A tryptophan near the start of the chain stands out in this site on a DUF982 domain-containing protein from the Sinorhizobium/Ensifer group. The site also takes in alanine-rich helices, a short loop and several charged residues. The binder is a 126-residue nanobody.

Target sequence: MAEDRWEREERHGRDIEKAGGKQPAPWNESVVICLPDAHHHLLVGSASQAAAVLQNNWTGSKSDPAYQAALTACLEAVNGDLPGYMARLAFEKVARDAGVLR

Starting nanobody: QVQLVESGGGLVQPGGSLRLSCVASGFSFEYSSGVTMGWFRQAPGKEREGLSMIIPFVPDSTSYSDSVKGRFTISRDNAKNTVYLQMNSLKPEDTAVYYCARGRRRIGRRIEFDYWGQGTQVTVSS

This is the structural model for those sequences.
């Protein structure tokens, strides 16, 4: 009996996202940013690195909904609750909105 | 307070089309990366059936049950916080109350749909 794609997508997502621990796998492709006071590009390759950038190095508005969404997504990915690619998309969006995406 | 409000139901003849809308409030598609939206239906005397889902934050994230694939299309407009279900080639078997629902994807778990609209009636009859 063939499963509905909707049900397969739900199950498939669980299988792909069974990463252990609180250290999500590195992203397949880094997000490249250049912060306003930086002299070089920074390659951000994981949710944990992105969270650190957002918490410690971010020069954009922390009241921006995109910032809050990106920080939340990255922390959830570090905790193993959100797929890493969703955190990457959220980080890429806040970097784009802040004009630092390269 | 999360709310989902469906609209667009009604009476239509077999072969016809309807477009359902689900307006969400209390959260944002644009800034909620882990949110999944789904369309469900329940006909009298039957169990609730999942039809389609989308992850509004993620491009190209649509999926469909085999029963509606090719006839129904899910889409969204994140700026309006709205999900749509375009229903074509409607059949009497599509008669049901249609519900919009919100869930969150979590690693290692099924998507749990925790918020539901009140539903909109679709009746396909000659």
């Amino acid at each position: 009996m063939a499963e509905d794609r909707w049900e397969r997508e739900e199950r498939h997502g669980r299988d792909i996202e069974k990463a252990g621990g609180k250290q999500p796998a590195p992203w397949n492709e880094s997000v490249v940013i250049c912060l306003p006071d930086a002299h070089h590009h920074l390659l951000v390759g994981s949710a944990s690195q992105a969270a650190a950038v957002l918490q410690n190095n971010w020069t954009g508005s922390k009241s921006d909904p995109a910032y809050q969404a990106a920080l939340t997504a990255c922390l959830e990915a570090v905790n193993g609750d959100l797929p890493g690619y969703m955190a990457r998309l959220a980080f890429e969006k806040v970097a784009r909105d802040a004009g630092v995406l390269r | 307070q999360v709310q989902l409000v469906e609209s667009g139901g009604g009476l239509v003849q077999p072969g016809g089309s309807l477009r359902l809308s689900c307006v969400a409030s209390g959260f944002s598609f644009e800034y909620s990366s882990g949110v999944t939206m789904g369309w469900f239906r329940q006909a009298p005397g039957k169990e609730r059936e999942g039809l389609s889902m989308i992850i509004p934050f993620v491009p190209d994230s649509t999926s469909y049950s085999d029963s509606v694939k090719g006839r129904f299309t899910i889409s969204r407009d994140n700026a309006k916080n709205t999900v749509y279900l375009q229903m074509n080639s409607l059949k009497p078997e599509d008669t049901a109350v249609y519900y919009c629902a919100r869930g969150r994807r979590r690693i290692g778990r099924r998507i749990e749909f925790d918020y539901w609209g009140q539903g909109t009636q679709v009746t396909v009859s000659s």

All structures and binding outcomes here are predicted, not measured. Numbering is sequential along each chain, without an antibody scheme, and mutations are always in the binder.

## Position 61

Ser61, in CDR2, has no stable contact with the target. Is Ser61Arg favourable or unfavourable for binding?

Result: Unfavourable, by prediction, so the starting design stays. The variant cannot be placed reliably on the target, which leaves the cause unclear.

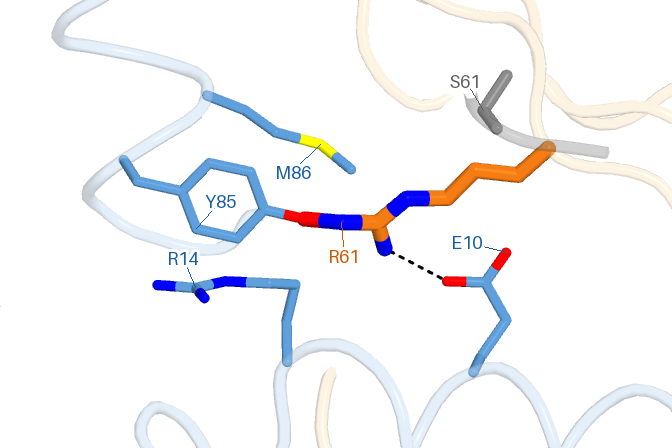
Ser61Arg, with the old side chain gray, the new one orange, and target Glu10, Arg14, Tyr85 and Met86 blue. Each close-up shows one of several predicted models, with close polar atoms joined by dashes; the text counts only contacts that most of the models share.

## Position 107

Ile107, in CDR3, rests against target Glu17, Gly80, Leu82 and Pro83. Would Ile107Phe make a stronger or a weaker candidate?

Result: Weaker, it is predicted, and isoleucine stays. No convincing binding arrangement emerges; perhaps the rigid ring fits poorly beside the target's loop.

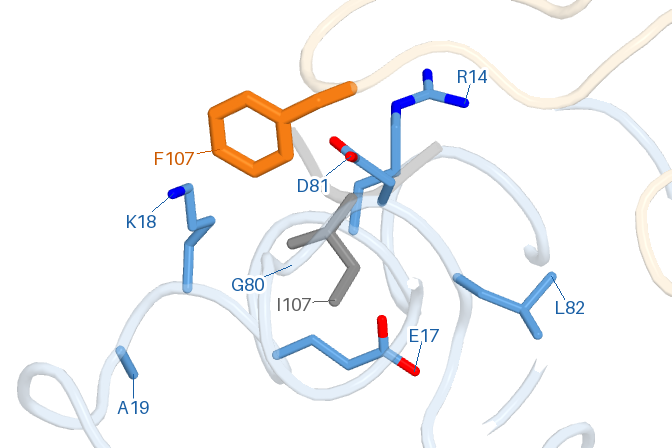
Ile107Phe, with target Glu17, Gly80, Asp81 and Leu82.

## Position 105

Arg105, in CDR3, only grazes target Glu10, Asp81, Pro83 and Met86. Does Arg105Phe push affinity up or down?

Result: Up, as modelled, making this the best design so far. Phe105 settles against target Pro83, and binder Ile107 gains a backbone-to-backbone hydrogen bond with target Asp81. An aromatic face probably suits the nonpolar proline ring better than a flexible, charged chain does.

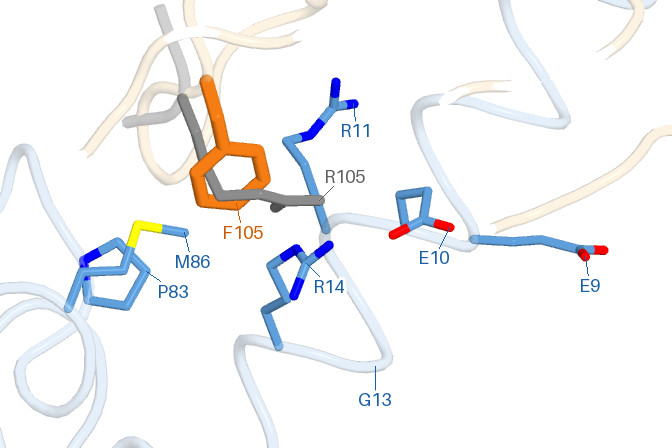
Arg105Phe, with target Glu10, Pro83 and Met86.

## Position 61, with Phe105

Binder Ser61 still has no lasting partner on the target. After Ser61Arg, how well does this design bind?

Result: Probably less well than before, the prediction says, and the mutation is dropped. There is no dependable pose from which to read a reason.

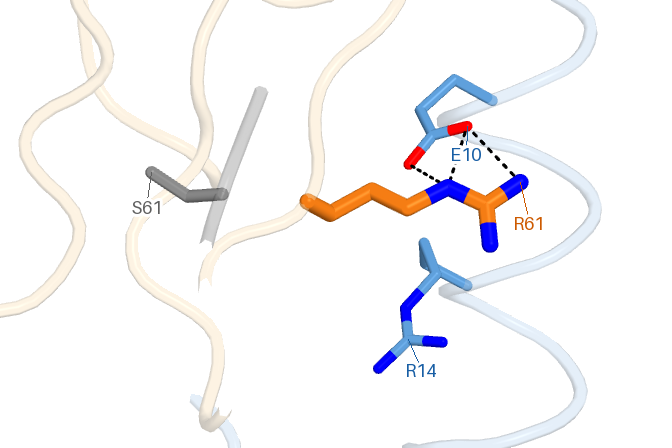
Ser61Arg, with target Glu10 and Arg14.

## Position 33

Ser33, in CDR1, brushes target Ala73, Leu82, Met86 and Ala90. Is Ser33Pro favourable or unfavourable?

Result: Favourable for predicted binding, so Pro33 is carried forward with Phe105. It sits against target Ala73, although binder Ser63 loses its contact with target Trp6, and binder Arg104 its salt bridge to target Glu76. Proline may suit this nonpolar patch better than a hydroxyl does, while also stiffening the loop.

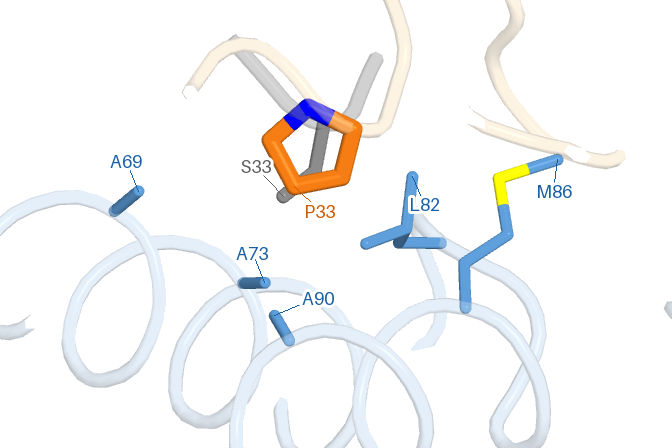
Ser33Pro, with target Ala73, Leu82, Met86 and Ala90.

## Position 61, with Pro33 and Phe105

In this design too, binder Ser61 makes no consistent contact. Would Ser61Arg give a stronger or a weaker candidate?

Result: Far weaker, by prediction, so serine remains. Again the complex is too uncertain to interpret, though a long, positive side chain may be hard to accommodate near the target's arginine-rich opening stretch.

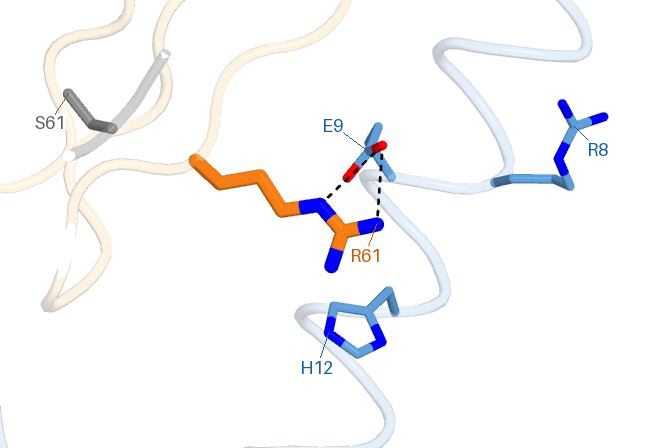
Ser61Arg, with target Arg8, Glu9 and His12.

## Position 57

Phe57, in CDR2, lies against target Leu89 and Ala90. Which way does Phe57Ile move affinity?

Result: Down, as computed, and phenylalanine is kept. Ile57 reaches target Leu89 but no longer Ala90. Both side chains are hydrophobic, so the ring's breadth across the helix probably makes the difference.

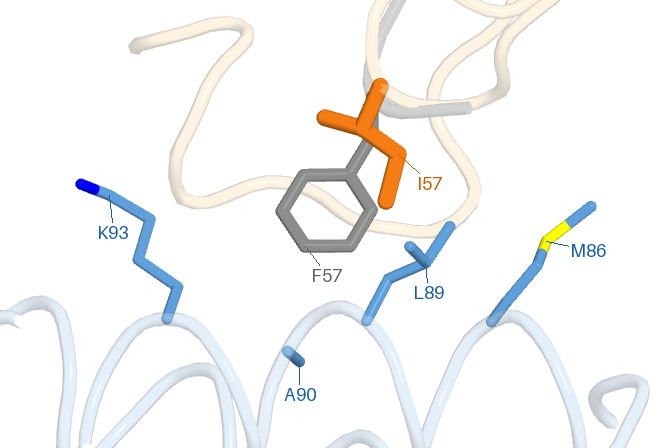
Phe57Ile, with target Met86, Leu89, Ala90 and Lys93.

## Position 106

Arg106, in CDR3, forms a salt bridge with target Glu76. After Arg106Phe, how well does the nanobody bind?

Result: It is expected to bind about as well as before, and the mutation is not adopted. Phe106 leans on target Asp81, while binder Arg104 takes over the bridge to Glu76. One arginine standing in for another may explain the even outcome.

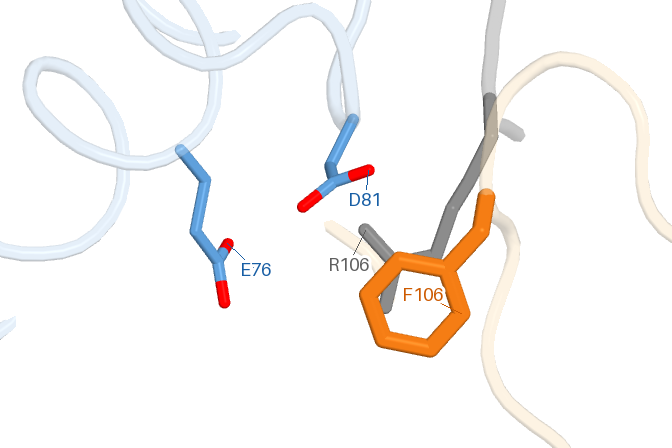
Arg106Phe, with target Glu76 and Asp81.

## Position 110

Arg110, in CDR3, lies along target Glu7 and forms a salt bridge with it. Is Arg110His favourable or unfavourable?

Result: Neither; it looks neutral in the prediction, and arginine stays. His110 has no persistent target contact, suggesting that the bridge adds little, as is common for charge pairs exposed to water.

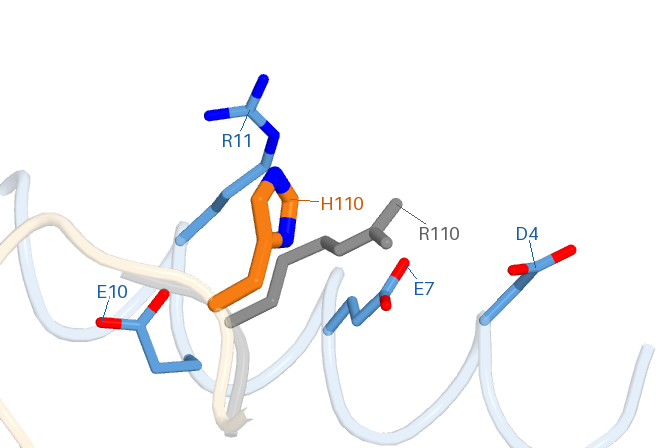
Arg110His, with target Asp4, Glu7, Glu10 and Arg11.

## Aspartate at position 105

Binder Phe105 rests on target Pro83 and Met86 in the best design so far. Would Phe105Asp be a stronger or a weaker candidate?

Result: Much weaker, as modelled, so it is set aside. The binder shifts, and Asp105 keeps only target Met86. Binder Ile107 loses its backbone bond to target Asp81, though binder Arg104 regains its bridge to target Glu76. A short, charged carboxylate is probably costly to strip of water against this nonpolar patch.

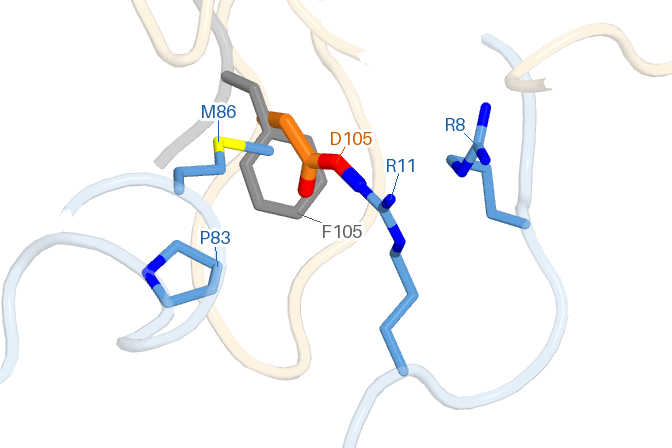
Phe105Asp, with target Arg8, Arg11, Pro83 and Met86.

## Lysine at position 33

Binder Pro33 sits against target Ala73. Does Pro33Lys push affinity up or down?

Result: Sharply down, by prediction, and proline stays. No trustworthy pose is found, but a long, charged lysine plausibly fits badly where a compact ring meets a nonpolar surface.

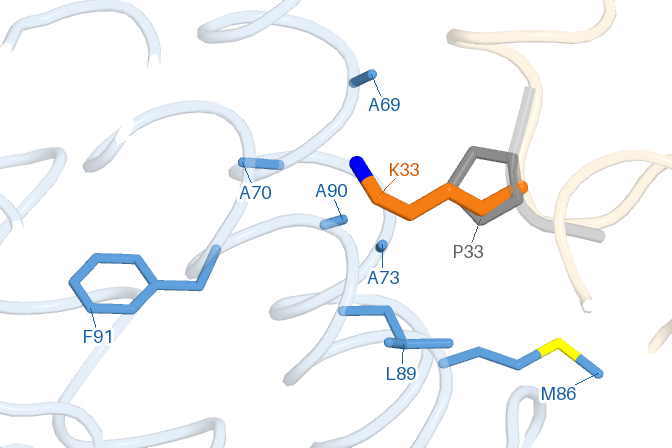
Pro33Lys laid onto the earlier design's pose, with target Ala69, Ala73, Met86 and Ala90.

## Position 31

Tyr31, in CDR1, contacts target Pro65, Ala66 and Lys93. After Tyr31Ala, how well does the design bind?

Result: Probably less well, as computed, so tyrosine is retained. Ala31 only skims target Pro65 and Ala69, and binder Glu30 loses its packing and salt bridge with target Lys93. New contacts, a backbone hydrogen bond from binder Tyr64 to target Arg5 and packing of binder Phe105 against target Glu10, apparently fail to compensate. The ring may both cover this patch and help position its neighbour.

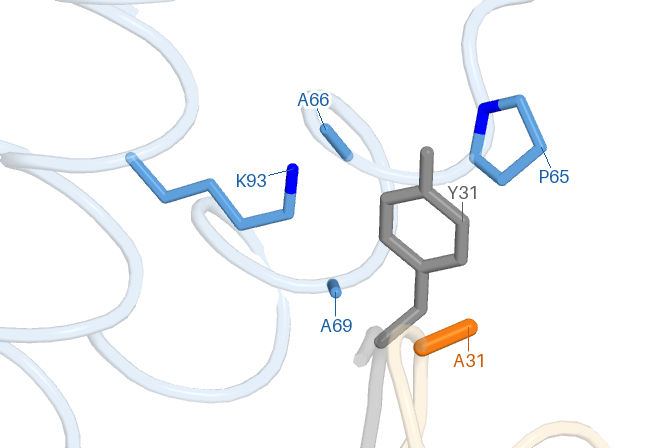
Tyr31Ala, with target Pro65, Ala66, Ala69 and Lys93.

## Position 107, with Pro33 and Phe105

Binder Ile107 now nestles against target Asp81, Leu82 and Pro83, with a backbone hydrogen bond to Asp81. Is Ile107Phe favourable or unfavourable here?

Result: Unfavourable, the prediction suggests, and it is not kept. Phe107 preserves the hydrogen bond but trades the loop packing for target Glu17. The backbone bond alone seems insufficient without a side chain that fits the loop.

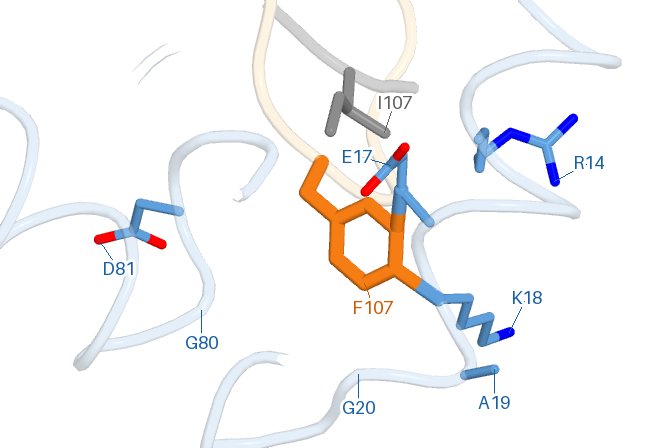
Ile107Phe, with target Arg14, Glu17, Gly80 and Asp81.

## Position 36

Thr36, in CDR1, makes no sustained contact with the target. Would Thr36Val be a stronger or a weaker candidate?

Result: Stronger, by prediction, and Val36 joins Pro33 and Phe105 in the best design so far. The pose shifts, but valine makes no stable target contact either, so the contacts do not explain the gain. Replacing a hydroxyl with a methyl might alter how the nanobody supports its loops.

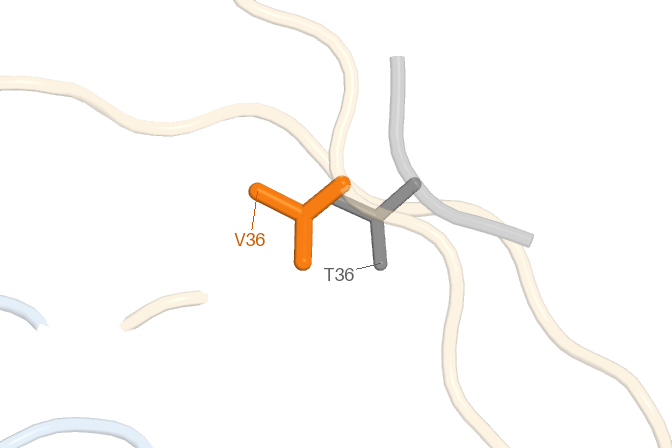
Thr36Val, with no target residue close enough to be drawn.

## Phenylalanine at position 31

Binder Tyr31 still lies against target Pro65, Ala66 and Lys93. Does Tyr31Phe raise or lower affinity?

Result: Neither, as modelled, so tyrosine stays. The binder moves, yet Phe31 keeps the same partners. Taken with the alanine variant, this suggests that the ring matters and the hydroxyl is dispensable.

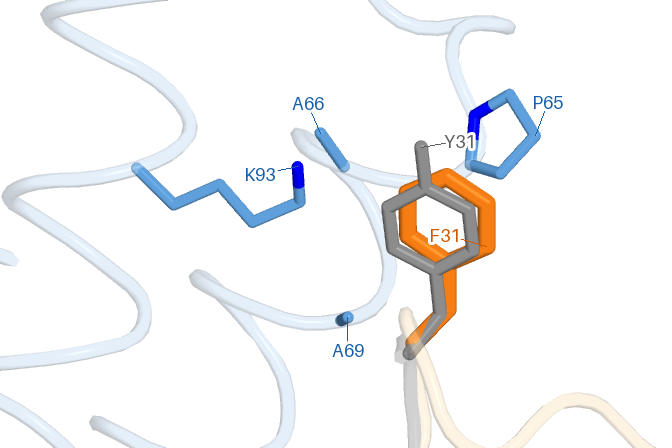
Tyr31Phe, with target Pro65, Ala66, Ala69 and Lys93.

## Arginine at position 105

Binder Phe105 covers target Pro83 and Met86. After Phe105Arg restores the starting residue, how well does the design bind?

Result: Less well than before, it is predicted, and phenylalanine remains. In a shifted pose, Arg105 touches both residues and adds a salt bridge to target Asp15, so the contacts alone do not explain the loss. As with aspartate, a charged side chain seems a poorer match for this patch than a ring.

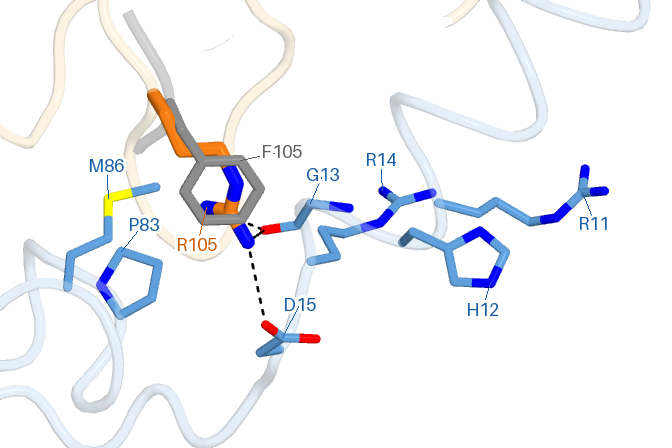
Phe105Arg, with target Asp15, Pro83 and Met86.

## Position 53

Met53, in CDR2, rests against target Glu7. Is Met53Asn favourable or unfavourable?

Result: Unfavourable for computed binding, so methionine is kept. Asn53 makes only glancing contact with target Trp6 and Glu7. The shorter, polar side chain probably cannot fill the space that methionine occupies.

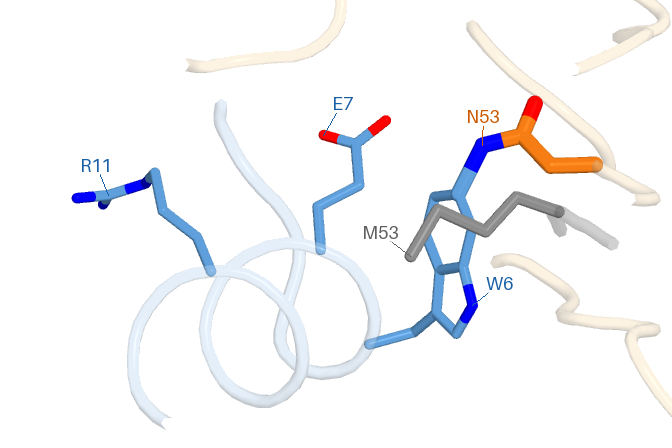
Met53Asn, with target Trp6, Glu7 and Arg11.

## Leucine at position 107

Binder Ile107 holds its backbone bond to target Asp81 and lies along Asp81, Leu82 and Pro83. Would Ile107Leu be a stronger or a weaker candidate?

Result: Neither; it is predicted to be equivalent, and isoleucine stays. Despite a change in pose, Leu107 keeps all these contacts and also reaches target Gly13. The loop appears to accept either aliphatic shape more readily than phenylalanine.

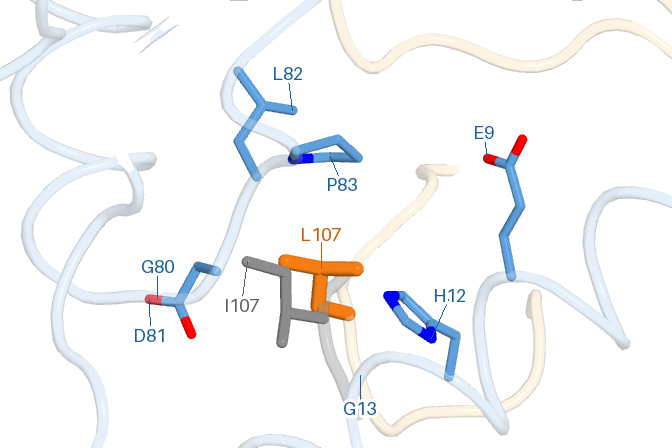
Ile107Leu, with target Gly13, Asp81, Leu82 and Pro83.

## Position 108

Gly108, in CDR3, has no regular partner on the target. Does Gly108Lys push affinity up or down?

Result: Neither direction, as computed, and glycine is retained. The binder repositions, but Lys108 finds no stable partner either, perhaps because it points into solvent.

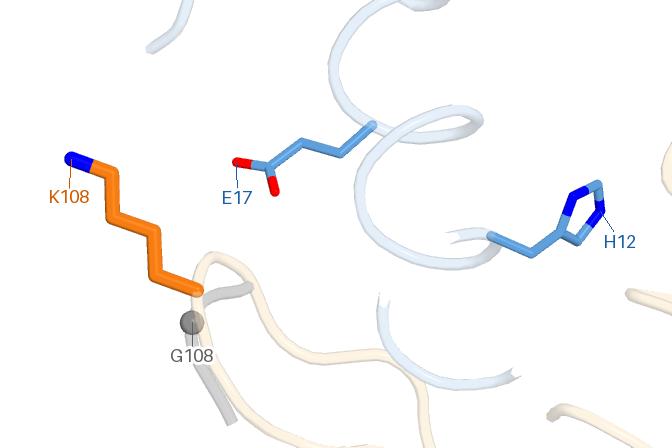
Gly108Lys, with target His12 and Glu17.

## Which design is best overall?

The design carrying Ser33Pro + Thr36Val + Arg105Phe ranks far above the start in predicted binding. Its interface is modelled with moderate confidence.

Final sequence: QVQLVESGGGLVQPGGSLRLSCVASGFSFEYSPGVVMGWFRQAPGKEREGLSMIIPFVPDSTSYSDSVKGRFTISRDNAKNTVYLQMNSLKPEDTAVYYCARGRFRIGRRIEFDYWGQGTQVTVSS

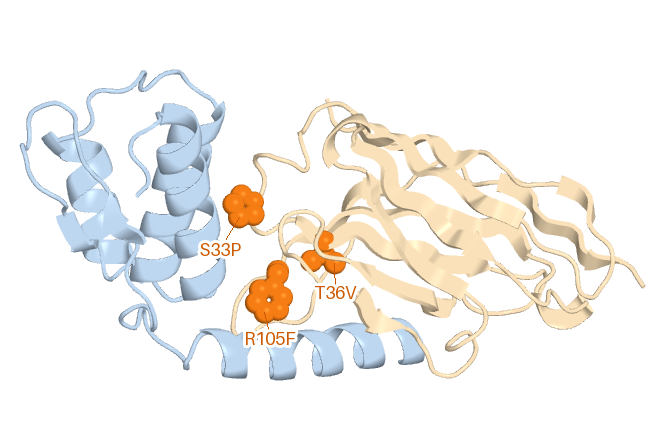
The whole final complex, with the target pale blue, the binder pale orange, and the side chains from Ser33Pro + Thr36Val + Arg105Phe as orange spheres.

## What does this target want from a binder?

The predictions favour well-fitted nonpolar side chains. In CDR3, that means phenylalanine at 105 over target Pro83 and Met86, and isoleucine or leucine at 107 along target Asp81 to Pro83, with a backbone bond to Asp81. In CDR1, they favour an aromatic ring at 31 against target Pro65, Ala66 and Lys93, proline at 33 against target Ala73, and valine at 36, which seems to act indirectly. In CDR2, they prefer phenylalanine at 57 across target Leu89 and Ala90, and methionine at 53 beside target Glu7.

Binder Ile55 and Val58 also meet target Met86, and binder Glu30 and Arg104 pair with target Lys93 and Glu76 respectively, though no candidate tests them directly. Binder positions 106, 108 and 110 tolerate the changes tried.

The predictions disfavour charge at binder positions 33 and 105, arginine at 61, phenylalanine at 107, loss of the ring at 31 or 57, and a short polar residue at 53.